The target is an antiterminator Q family protein from Hafnia, possibly a single domain of it.

Target sequence: MRDIQKVLDMWGAWVASDSNGVDWPRVAAGFKGITPPPRKSRQQCCDDDGIAIDTAVGRLKNHNYDSYELLILYYVLRVPFRKIGKMKHCSDTHICKRIQAAEGFIDGCLAMAGITLELDC

Starting nanobody, numbered sequentially along the chain like the target: QVQLVESGGGLVQAGGSLRLSCAASGFSDNIYSVAWYRQAPGKEREWVAAILIVISITKYADSVKGRFTISRDNAKNTVYLQMNSLKPEDTAVYYCYVSSYSPYWGQGTQVTVSA

Computed backbone of the complex, before any changes:
Amino acid sequence: MRDIQKVLDMWGAWVASDSNGVDWPRVAAGFKGITPPPRKSRQQCCDDDGIAIDTAVGRLKNHNYDSYELLILYYVLRVPFRKIGKMKHCSDTHICKRIQAAEGFIDGCLAMAGITLELDC
Amino acid sequence: QVQLVESGGGLVQAGGSLRLSCAASGFSDNIYSVAWYRQAPGKEREWVAAILIVISITKYADSVKGRFTISRDNAKNTVYLQMNSLKPEDTAVYYCYVSSYSPYWGQGTQVTVSA
């Protein structure tokens, strides 16, 4: 029903649009040496959706930090699976499966909260 | 039970400043995003500013960037909105918003900016 990949892609763009000046190595060691792409032509979610999704991602961060880090790398920082695999010493298939599990967690959080997003229409 | 209590609204002349406060209580943990929204008469409610959990950044609507500052004091469980260089178009009811397991809204505080 919900296209969680579209949701997270638009959320990631929304986060990235105001992340100039973020000290990514200070946020987490796993972000060392990575900066978001400088050009932003990505479609963004609206602010209401962004805030709701941010809370769900915060729940993931508390529940499974490694999965949260993968979501940030892929959806906010746009690091491709293959490069994440090199960083984590894992296959890109393994990274893809872990990101899919994280997507399911976020989808579950939104569903349990009864949240309807603007982009669900 | 969750409660959000706003204060600090009022009447101010253009160019003036106000500081809004939102006291939050009844949350079981600190995993929640905080924001301010506003609704002018005859308009849709619009987002003003937020503090994100993810990467601990603040975001502002373009119409308030450089004039408004959102902050939170976790020791007091209070969210603030410092509003400087106020304009008549900032006139609205301002709502505190907390996103946790569920969305929670304050009852709103009126801000009126006269020319």
């Amino acid at each position: 029903m919900r296209d969680i990949q579209k949701v997270l892609d638009m959320w990631g763009a929304w986060v990235a649009s105001d992340s100039n000046g973020v000290d990514w190595p200070r946020v987490a060691a796993g972000f060392k040496g990575i900066t978001p792409p400088p050009r932003k032509s990505r479609q963004q979610c609206c602010d209401d959706d962004g805030i709701a999704i941010d809370t769900a991602v915060g729940r993931l961060k508390n529940h499974n930090y490694d999965s949260y880090e993968l979501l940030i790398l892929y959806y906010v920082l746009r690091v491709p699976f293959r490069k994440i695999g090199k960083m984590k010493h894992c296959s890109d298939t393994h990274i893809c499966k872990r990101i899919q599990a994280a997507e399911g967690f976020i989808d579950g959080c939104l569903a349990m909260a009864g949240i309807t997003l603007e982009l669900d229409c | 039970q969750v409660q959000l209590v706003e204060s600090g609204g009022g009447l101010v002349q253009a160019g003036g400043s106000l500081r809004l406060s939102c006291a939050a209580s009844g949350f079981s943990d600190n995993i929640y995003s905080v924001a301010w929204y506003r609704q002018a008469p005859g308009k849709e409610r619009e987002w003003v500013a937020a503090i994100l959990i993810v990467i601990s950044i603040t975001k502002y609507a373009d119409s308030v960037k450089g004039r408004f500052t959102i902050s939170r004091d976790n020791a007091k469980n209070t969210v603030y909105l410092q509003m400087n260089s106020l304009k008549p178009e900032d006139t609205a009811v301002y709502y505190c918003y907390v996103s946790s397991y569920s969305p929670y809204w304050g009852q709103g505080t009126q801000v009126t900016v006269s020319a």

All structures and binding outcomes here are predictions, with no experimental measurements behind them.

## Mutant 1

What does V to K at position 54, in CDR2, do to the starting design?

Result: Predicted binding is stronger, and this mutant becomes the incumbent. Binder V54 lay against target W11, D54, V57 and Y68, with a backbone hydrogen bond to D54. The lysine instead rests on target G58 and hydrogen-bonds to N62 and, through its backbone, K61. These polar contacts may outweigh the lost packing.

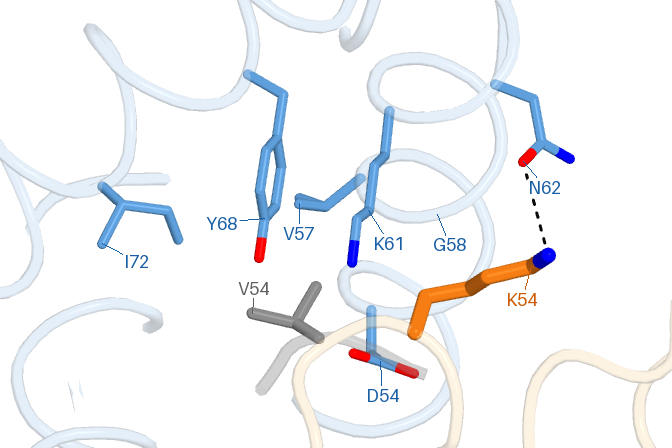
V to K at binder position 54, with the old side chain gray, the new one orange, and target residues including G58, K61 and N62 blue. These views use one predicted model apiece and draw its polar contacts as dashes; the text counts only contacts that most of the models share.

## Mutant 2

How do Y to F at position 32, I to L at position 55 and K to L at position 59 fare together?

Result: The mutant ranks far worse and cannot be placed reliably on the target. Binder Y32 loses the hydroxyl that bonded to target N62, I55 changes shape beside target V15, and K59 loses the charge that paired with target D18. Their effects cannot be separated.

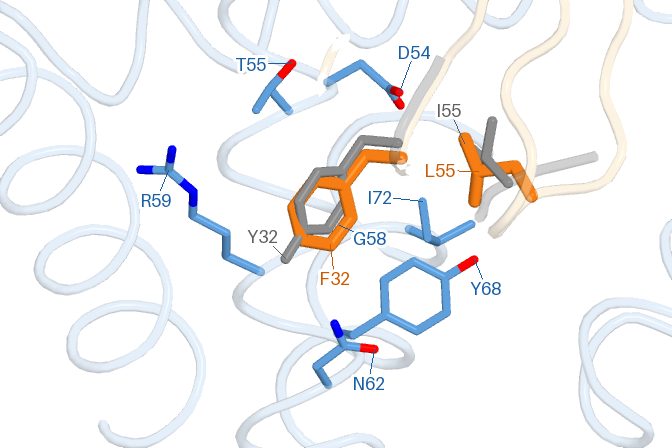
Y to F at binder position 32 and I to L at position 55, with target T55, R59, N62 and Y68.

## Mutant 3

What follows from A to I at position 50, L to E at position 52 and T to S at position 58, all in CDR2?

Result: The calculation strongly disfavors the combination and finds no dependable binding geometry. Binder A50 and T58 only grazed the target, whereas L52 sat against target W14 and D54. Glutamate beside that aspartate could be repelled, though it is not tested alone.

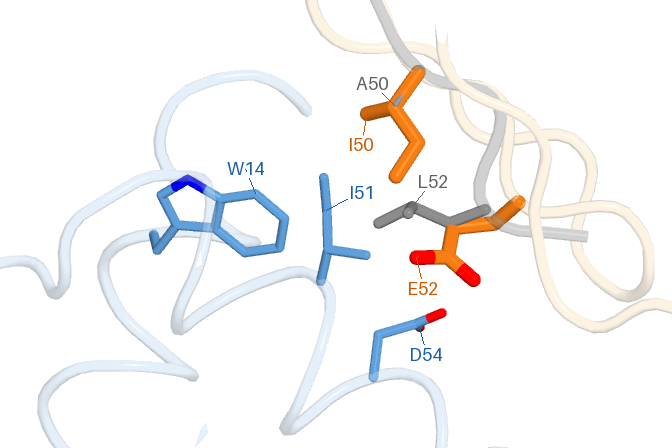
L to E at binder position 52 and A to I at position 50, overlaid on the incumbent's pose, with target W14, I51 and D54.

## Mutant 4

What is the effect of K to N at position 59, in CDR2?

Result: This is a far poorer predicted binder, with an uncertain placement. Binder K59 lay along target W14 and D18, hydrogen-bonded to S17 and the W14 backbone, and formed a salt bridge with D18. Short, neutral asparagine probably lacks both the reach and the charge for this role.

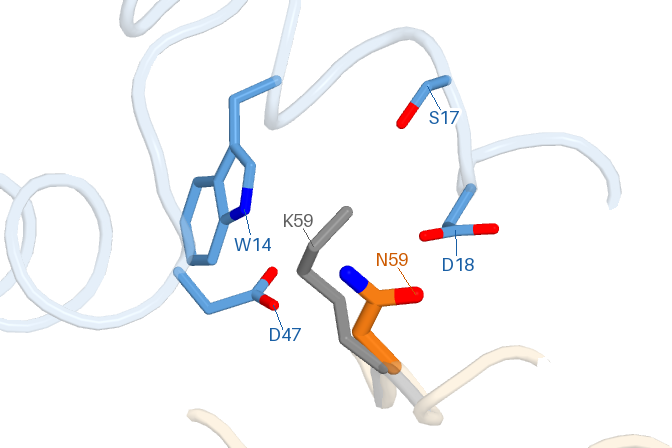
K to N at binder position 59, overlaid on the incumbent's pose, with target W14, S17 and D18.

## Mutant 5

How does Y to H at position 32, in CDR1, compare?

Result: It underperforms badly in silico. Both rings contact target T55, G58 and R59, but histidine lacks the tyrosine's hydrogen bond to target N62. That bond may matter in this pose, although it hardly explains so large a drop.

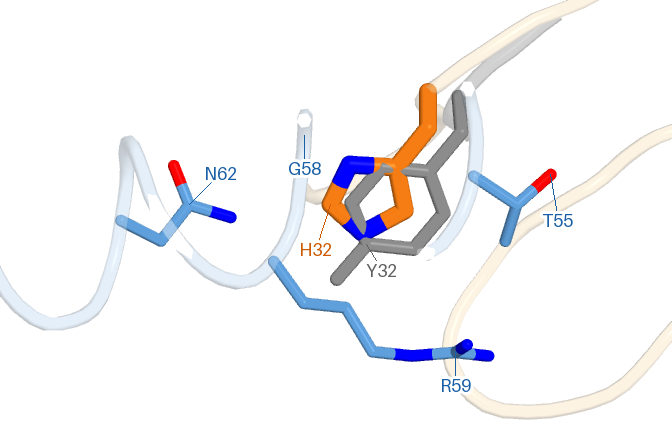
Y to H at binder position 32, with target T55, G58, R59 and N62.

## Mutant 6

What happens with L to H at position 52, in CDR2?

Result: Predicted binding is much weaker, and no trustworthy pose emerges. Binder L52 fitted against target W14 and D54. A rigid, polar ring seems a poor substitute for an aliphatic side chain beside the tryptophan.

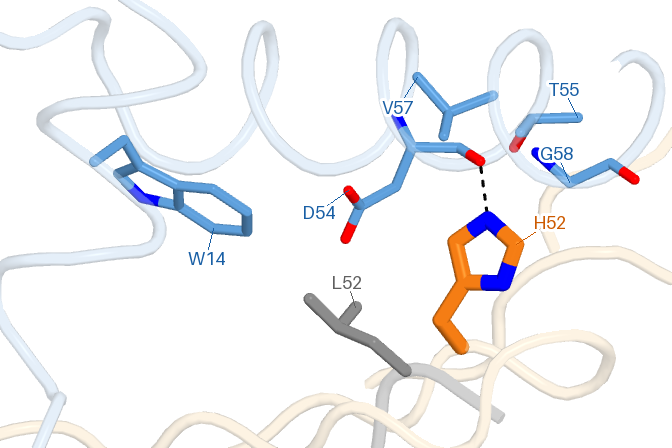
L to H at binder position 52, with target W14 and D54.

## Mutant 7

Where does K to D at position 59 leave the design?

Result: It ranks far worse, and its placement is unresolved. Aspartate would put a negative charge near target D18, the lysine's salt-bridge partner. Since neutral asparagine also fares badly, losing the long, positive side chain may be reason enough.

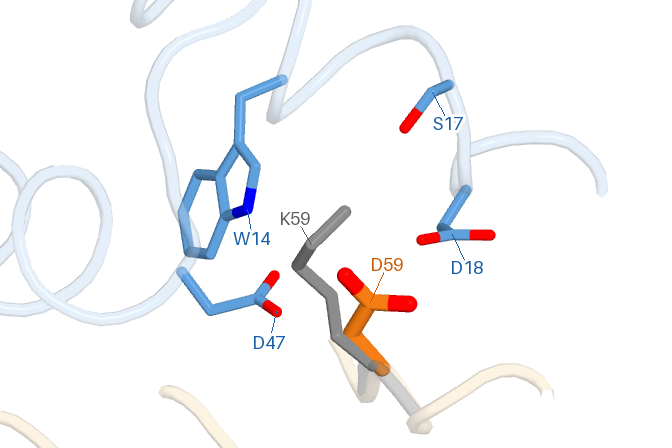
K to D at binder position 59, overlaid on the incumbent's pose, with target W14, S17 and D18.

## Mutant 8

What does K to S at position 54 change?

Result: The calculation favors serine, and the mutant takes over as incumbent. The pose shifts. Position 54 leaves target G58, K61 and N62 to nestle against W11 and V57, with backbone hydrogen bonds to D54 and Y68 and a side-chain bond to D54. Serine plausibly fits where valine did while adding a hydrogen-bond donor. In CDR1, binder D29 and I31 engage target R59 as binder Y32 draws away.

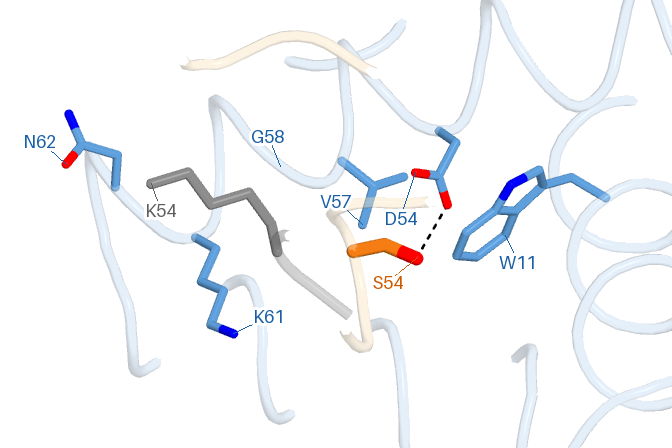
K to S at binder position 54, with target W11, D54, V57 and K61.

## Mutant 9

What comes of S to T at position 33, in CDR1, with S to A at position 100 and Y to L at position 101, in CDR3?

Result: This is a better predicted binder and the new incumbent. Binder T33 keeps the serine's bonds to target D54 and T55, bonds further with T55, and touches I51. Binder positions 100 and 101 give up hydrogen bonds to target R59, and L101 settles against target T55, A56 and C109. Added nonpolar contact may drive the gain, but no single mutation can be credited.

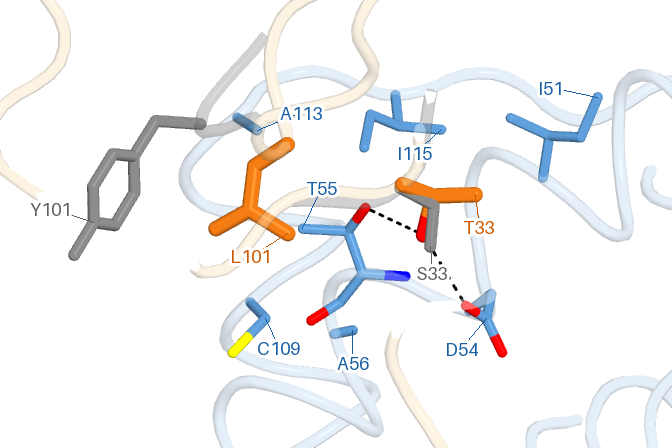
S to T at binder position 33 and Y to L at position 101, with target I51, T55, A56 and C109.

## Mutant 10

What about T to L at position 33?

Result: Predicted binding is far weaker. Leucine still touches target I51 but loses the threonine's hydrogen bonds to D54 and T55, and binder D29 loses its salt bridge with target R59. This position appears to need a small side chain with a hydroxyl.

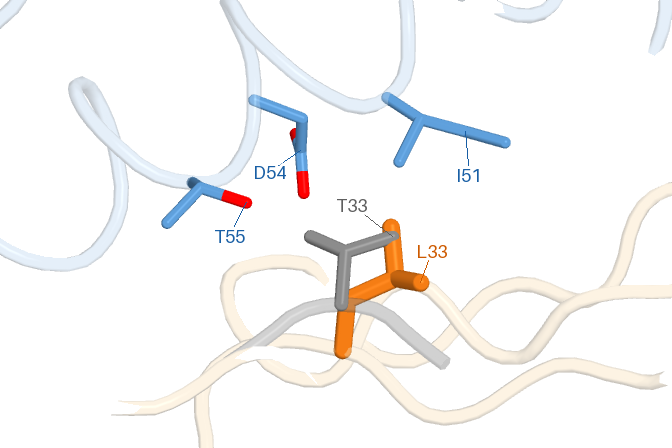
T to L at binder position 33, with target I51, D54 and T55.

## Mutant 11

How do L to G at position 52, I to Y at position 55 and A to I at position 100 combine?

Result: The mutant is heavily disfavored by the calculation, which yields no reliable complex. Glycine removes the side chain that covered target W14, V15 and D54. The other mutations add bulk beside target V15 and W24 and near T55. Either a cavity or crowding could be responsible.

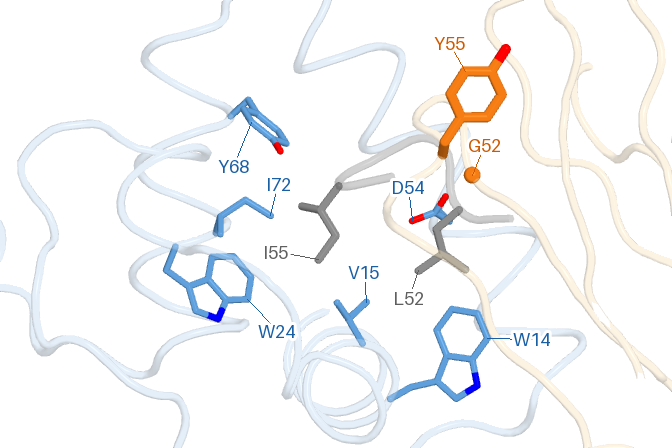
I to Y at binder position 55 and L to G at position 52, overlaid on the incumbent's pose, with target W14, V15 and W24.

## Mutant 12

What is the outcome of I to Q at position 31, in CDR1?

Result: It ranks about the same, so the incumbent stays. Binder I31 lay across target G58, R59 and N62, with a backbone bond to R59, whereas glutamine only hydrogen-bonds to N62. Binder D29 loses its salt bridge, while binder I53 and I57 gain contacts. The changes seem to balance.

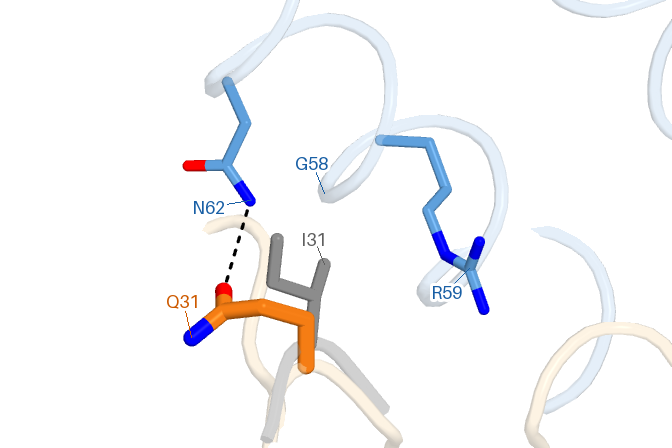
I to Q at binder position 31, with target G58, R59 and N62.

## Mutant 13

What do L to I at position 52, S to T at position 54 and Y to R at position 97 do together?

Result: The mutant underperforms in silico. The two CDR2 positions keep their partners, while binder R97, in CDR3, trades contact with target I51 for a salt bridge with D48. Binder S99 also parts from target I51, and binder T33 loses its bond to target D54. Uncovering I51 may cost more than the charge pair returns, though the cause is not isolated.

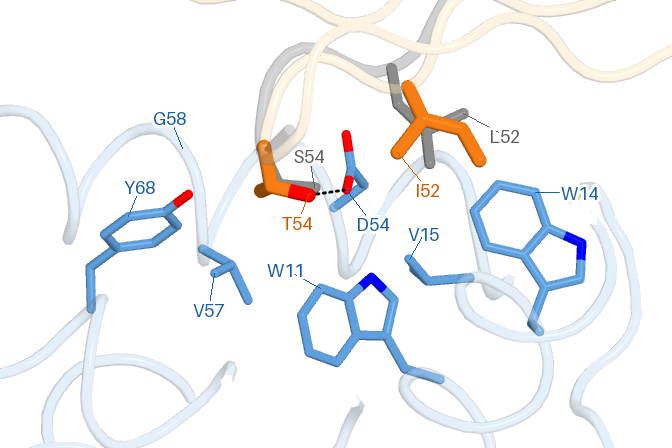
S to T at binder position 54 and L to I at position 52, with target W11, W14, D54 and V57.

## Mutant 14

How does the design respond to Y to F at position 32, I to W at position 53 and L to G at position 101?

Result: It is a poorer predicted binder. Binder position 32 only brushes the target with either ring, and W53 keeps the backbone bond to target D54 while leaning on G58. Glycine gives up the leucine's fit against target T55, A56 and C109, a plausible but unproven source of the decline.

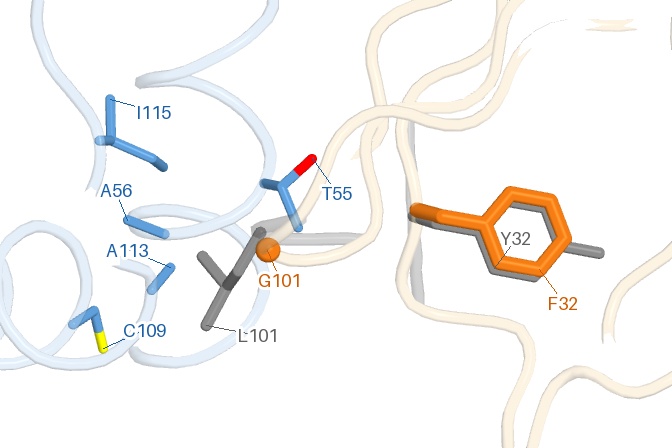
L to G at binder position 101 and Y to F at position 32, with target T55, A56 and C109.

## Mutant 15

What results from S to D at position 54?

Result: The mutant ranks much worse. Aspartate forms a salt bridge with target K61 but abandons the serine's contacts with W11, D54, V57 and Y68. Lysine also left this site and was tolerated, so the likelier problem is a negative charge near target D54.

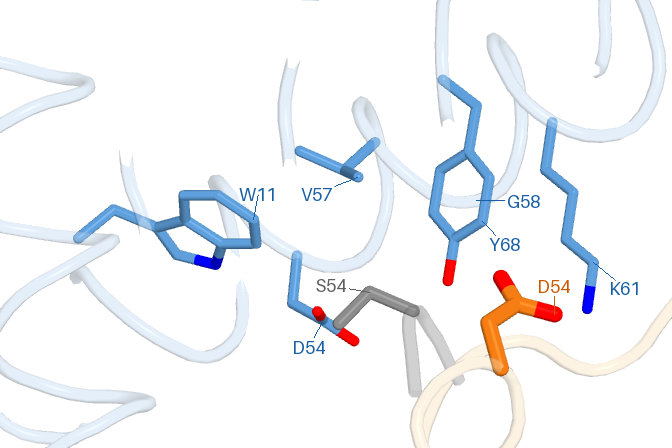
S to D at binder position 54, with target W11, D54, K61 and Y68.

## Mutant 16

What is predicted for I to F at position 55, S to M at position 99 and L to D at position 101?

Result: Binding is predicted to be weaker. Binder F55 adds target V27 and I72 to its contacts with V15 and W24. Binder M99 reaches target A52 and I115 but lacks the serine's side-chain bonds to T55 and the I51 backbone, and binder D101 leaves the leucine's patch. These losses may outweigh the extra packing, but their shares are unknown.

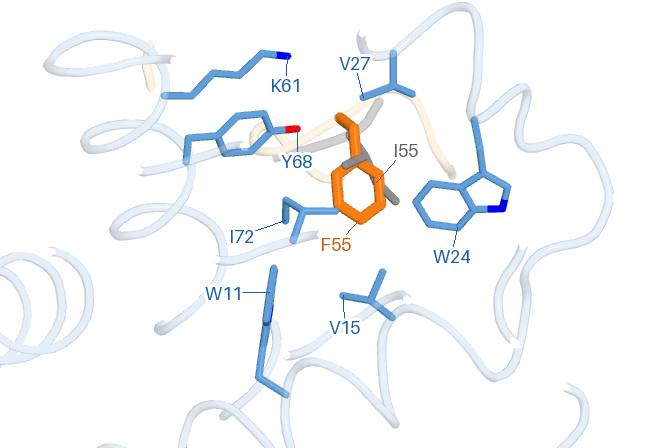
I to F at binder position 55, with target V15, W24, V27 and I72.

## Mutant 17

What does S to T at position 102, in CDR3, bring?

Result: Predicted binding is essentially unchanged, and the incumbent remains. Serine only skimmed target A113, and threonine makes no lasting contact, suggesting that this position lies at the edge of the interface.

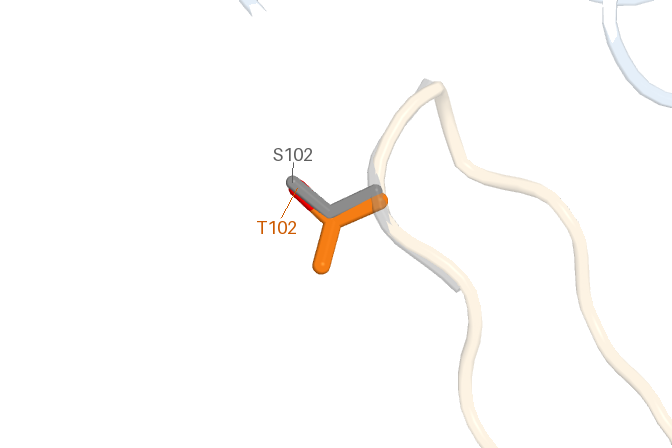
S to T at binder position 102, with no target residue close enough to be drawn.

## Mutant 18

How does A to P at position 50, in CDR2, fare?

Result: The calculation disfavors it. Both residues touch target I51, but binder Y37 loses packing against target D48, binder K65 loses its salt bridge with target D18, and binder S99 its bond to the target I51 backbone. Proline may distort the strand and unsettle these surrounding contacts.

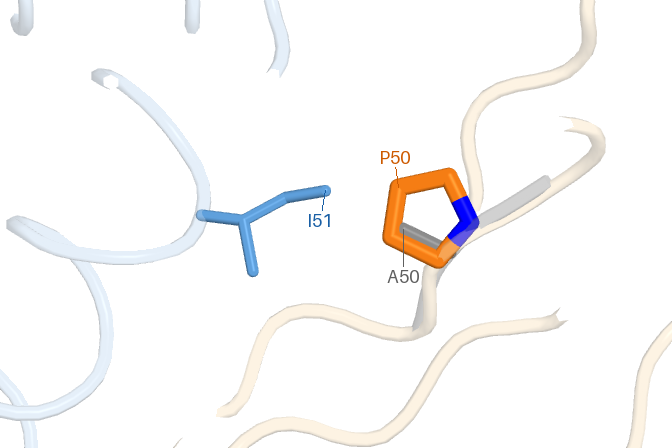
A to P at binder position 50, with target I51.

## What the target wants

The best design is mutant 9, which ranks far better than the start and has a confidently predicted interface. It carries S to T at position 33, V to S at position 54, S to A at position 100 and Y to L at position 101.

Final sequence: QVQLVESGGGLVQAGGSLRLSCAASGFSDNIYTVAWYRQAPGKEREWVAAILISISITKYADSVKGRFTISRDNAKNTVYLQMNSLKPEDTAVYYCYVSALSPYWGQGTQVTVSA

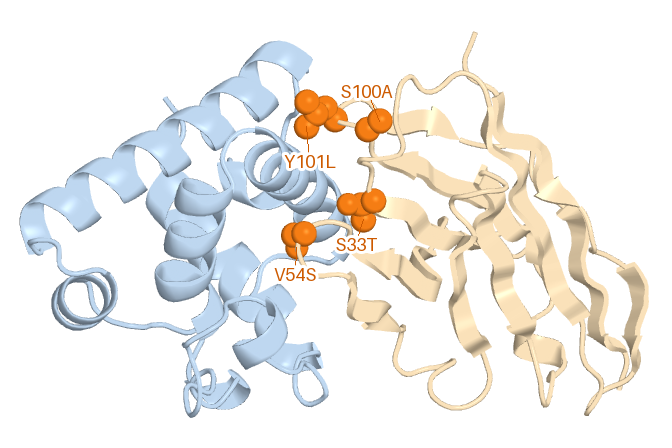
The final complex, with the target pale blue, the binder pale orange, and side chains that differ from the start as orange spheres.

The predictions favor small hydroxyl side chains at binder positions 33 and 54, hydrogen-bonding to the target helix that bears D54 and T55. Binder S99 plays a similar part, though it is never varied alone. They also favor leucine at binder position 52 against target W14, and lysine at position 59 reaching target S17 and D18.

Nonpolar contacts surround these bonds. Binder Y37, W47, A50 and Y97 enclose target I51, binder I55 meets target V15 and W24, and binder L101 covers target A56 and C109, although the evidence for positions 55, 97 and 101 comes only from combined mutations. Binder positions 31 and 102 tolerate the changes tried.

The calculation disfavors shortening and removing the positive charge of binder K59, or placing aspartate at position 54, histidine at 52, leucine at 33 or proline at 50. Histidine at 32 is also disfavored, at least in the earlier pose. A new salt bridge or extra packing is not predicted to help when it comes at the expense of the central hydrogen bonds.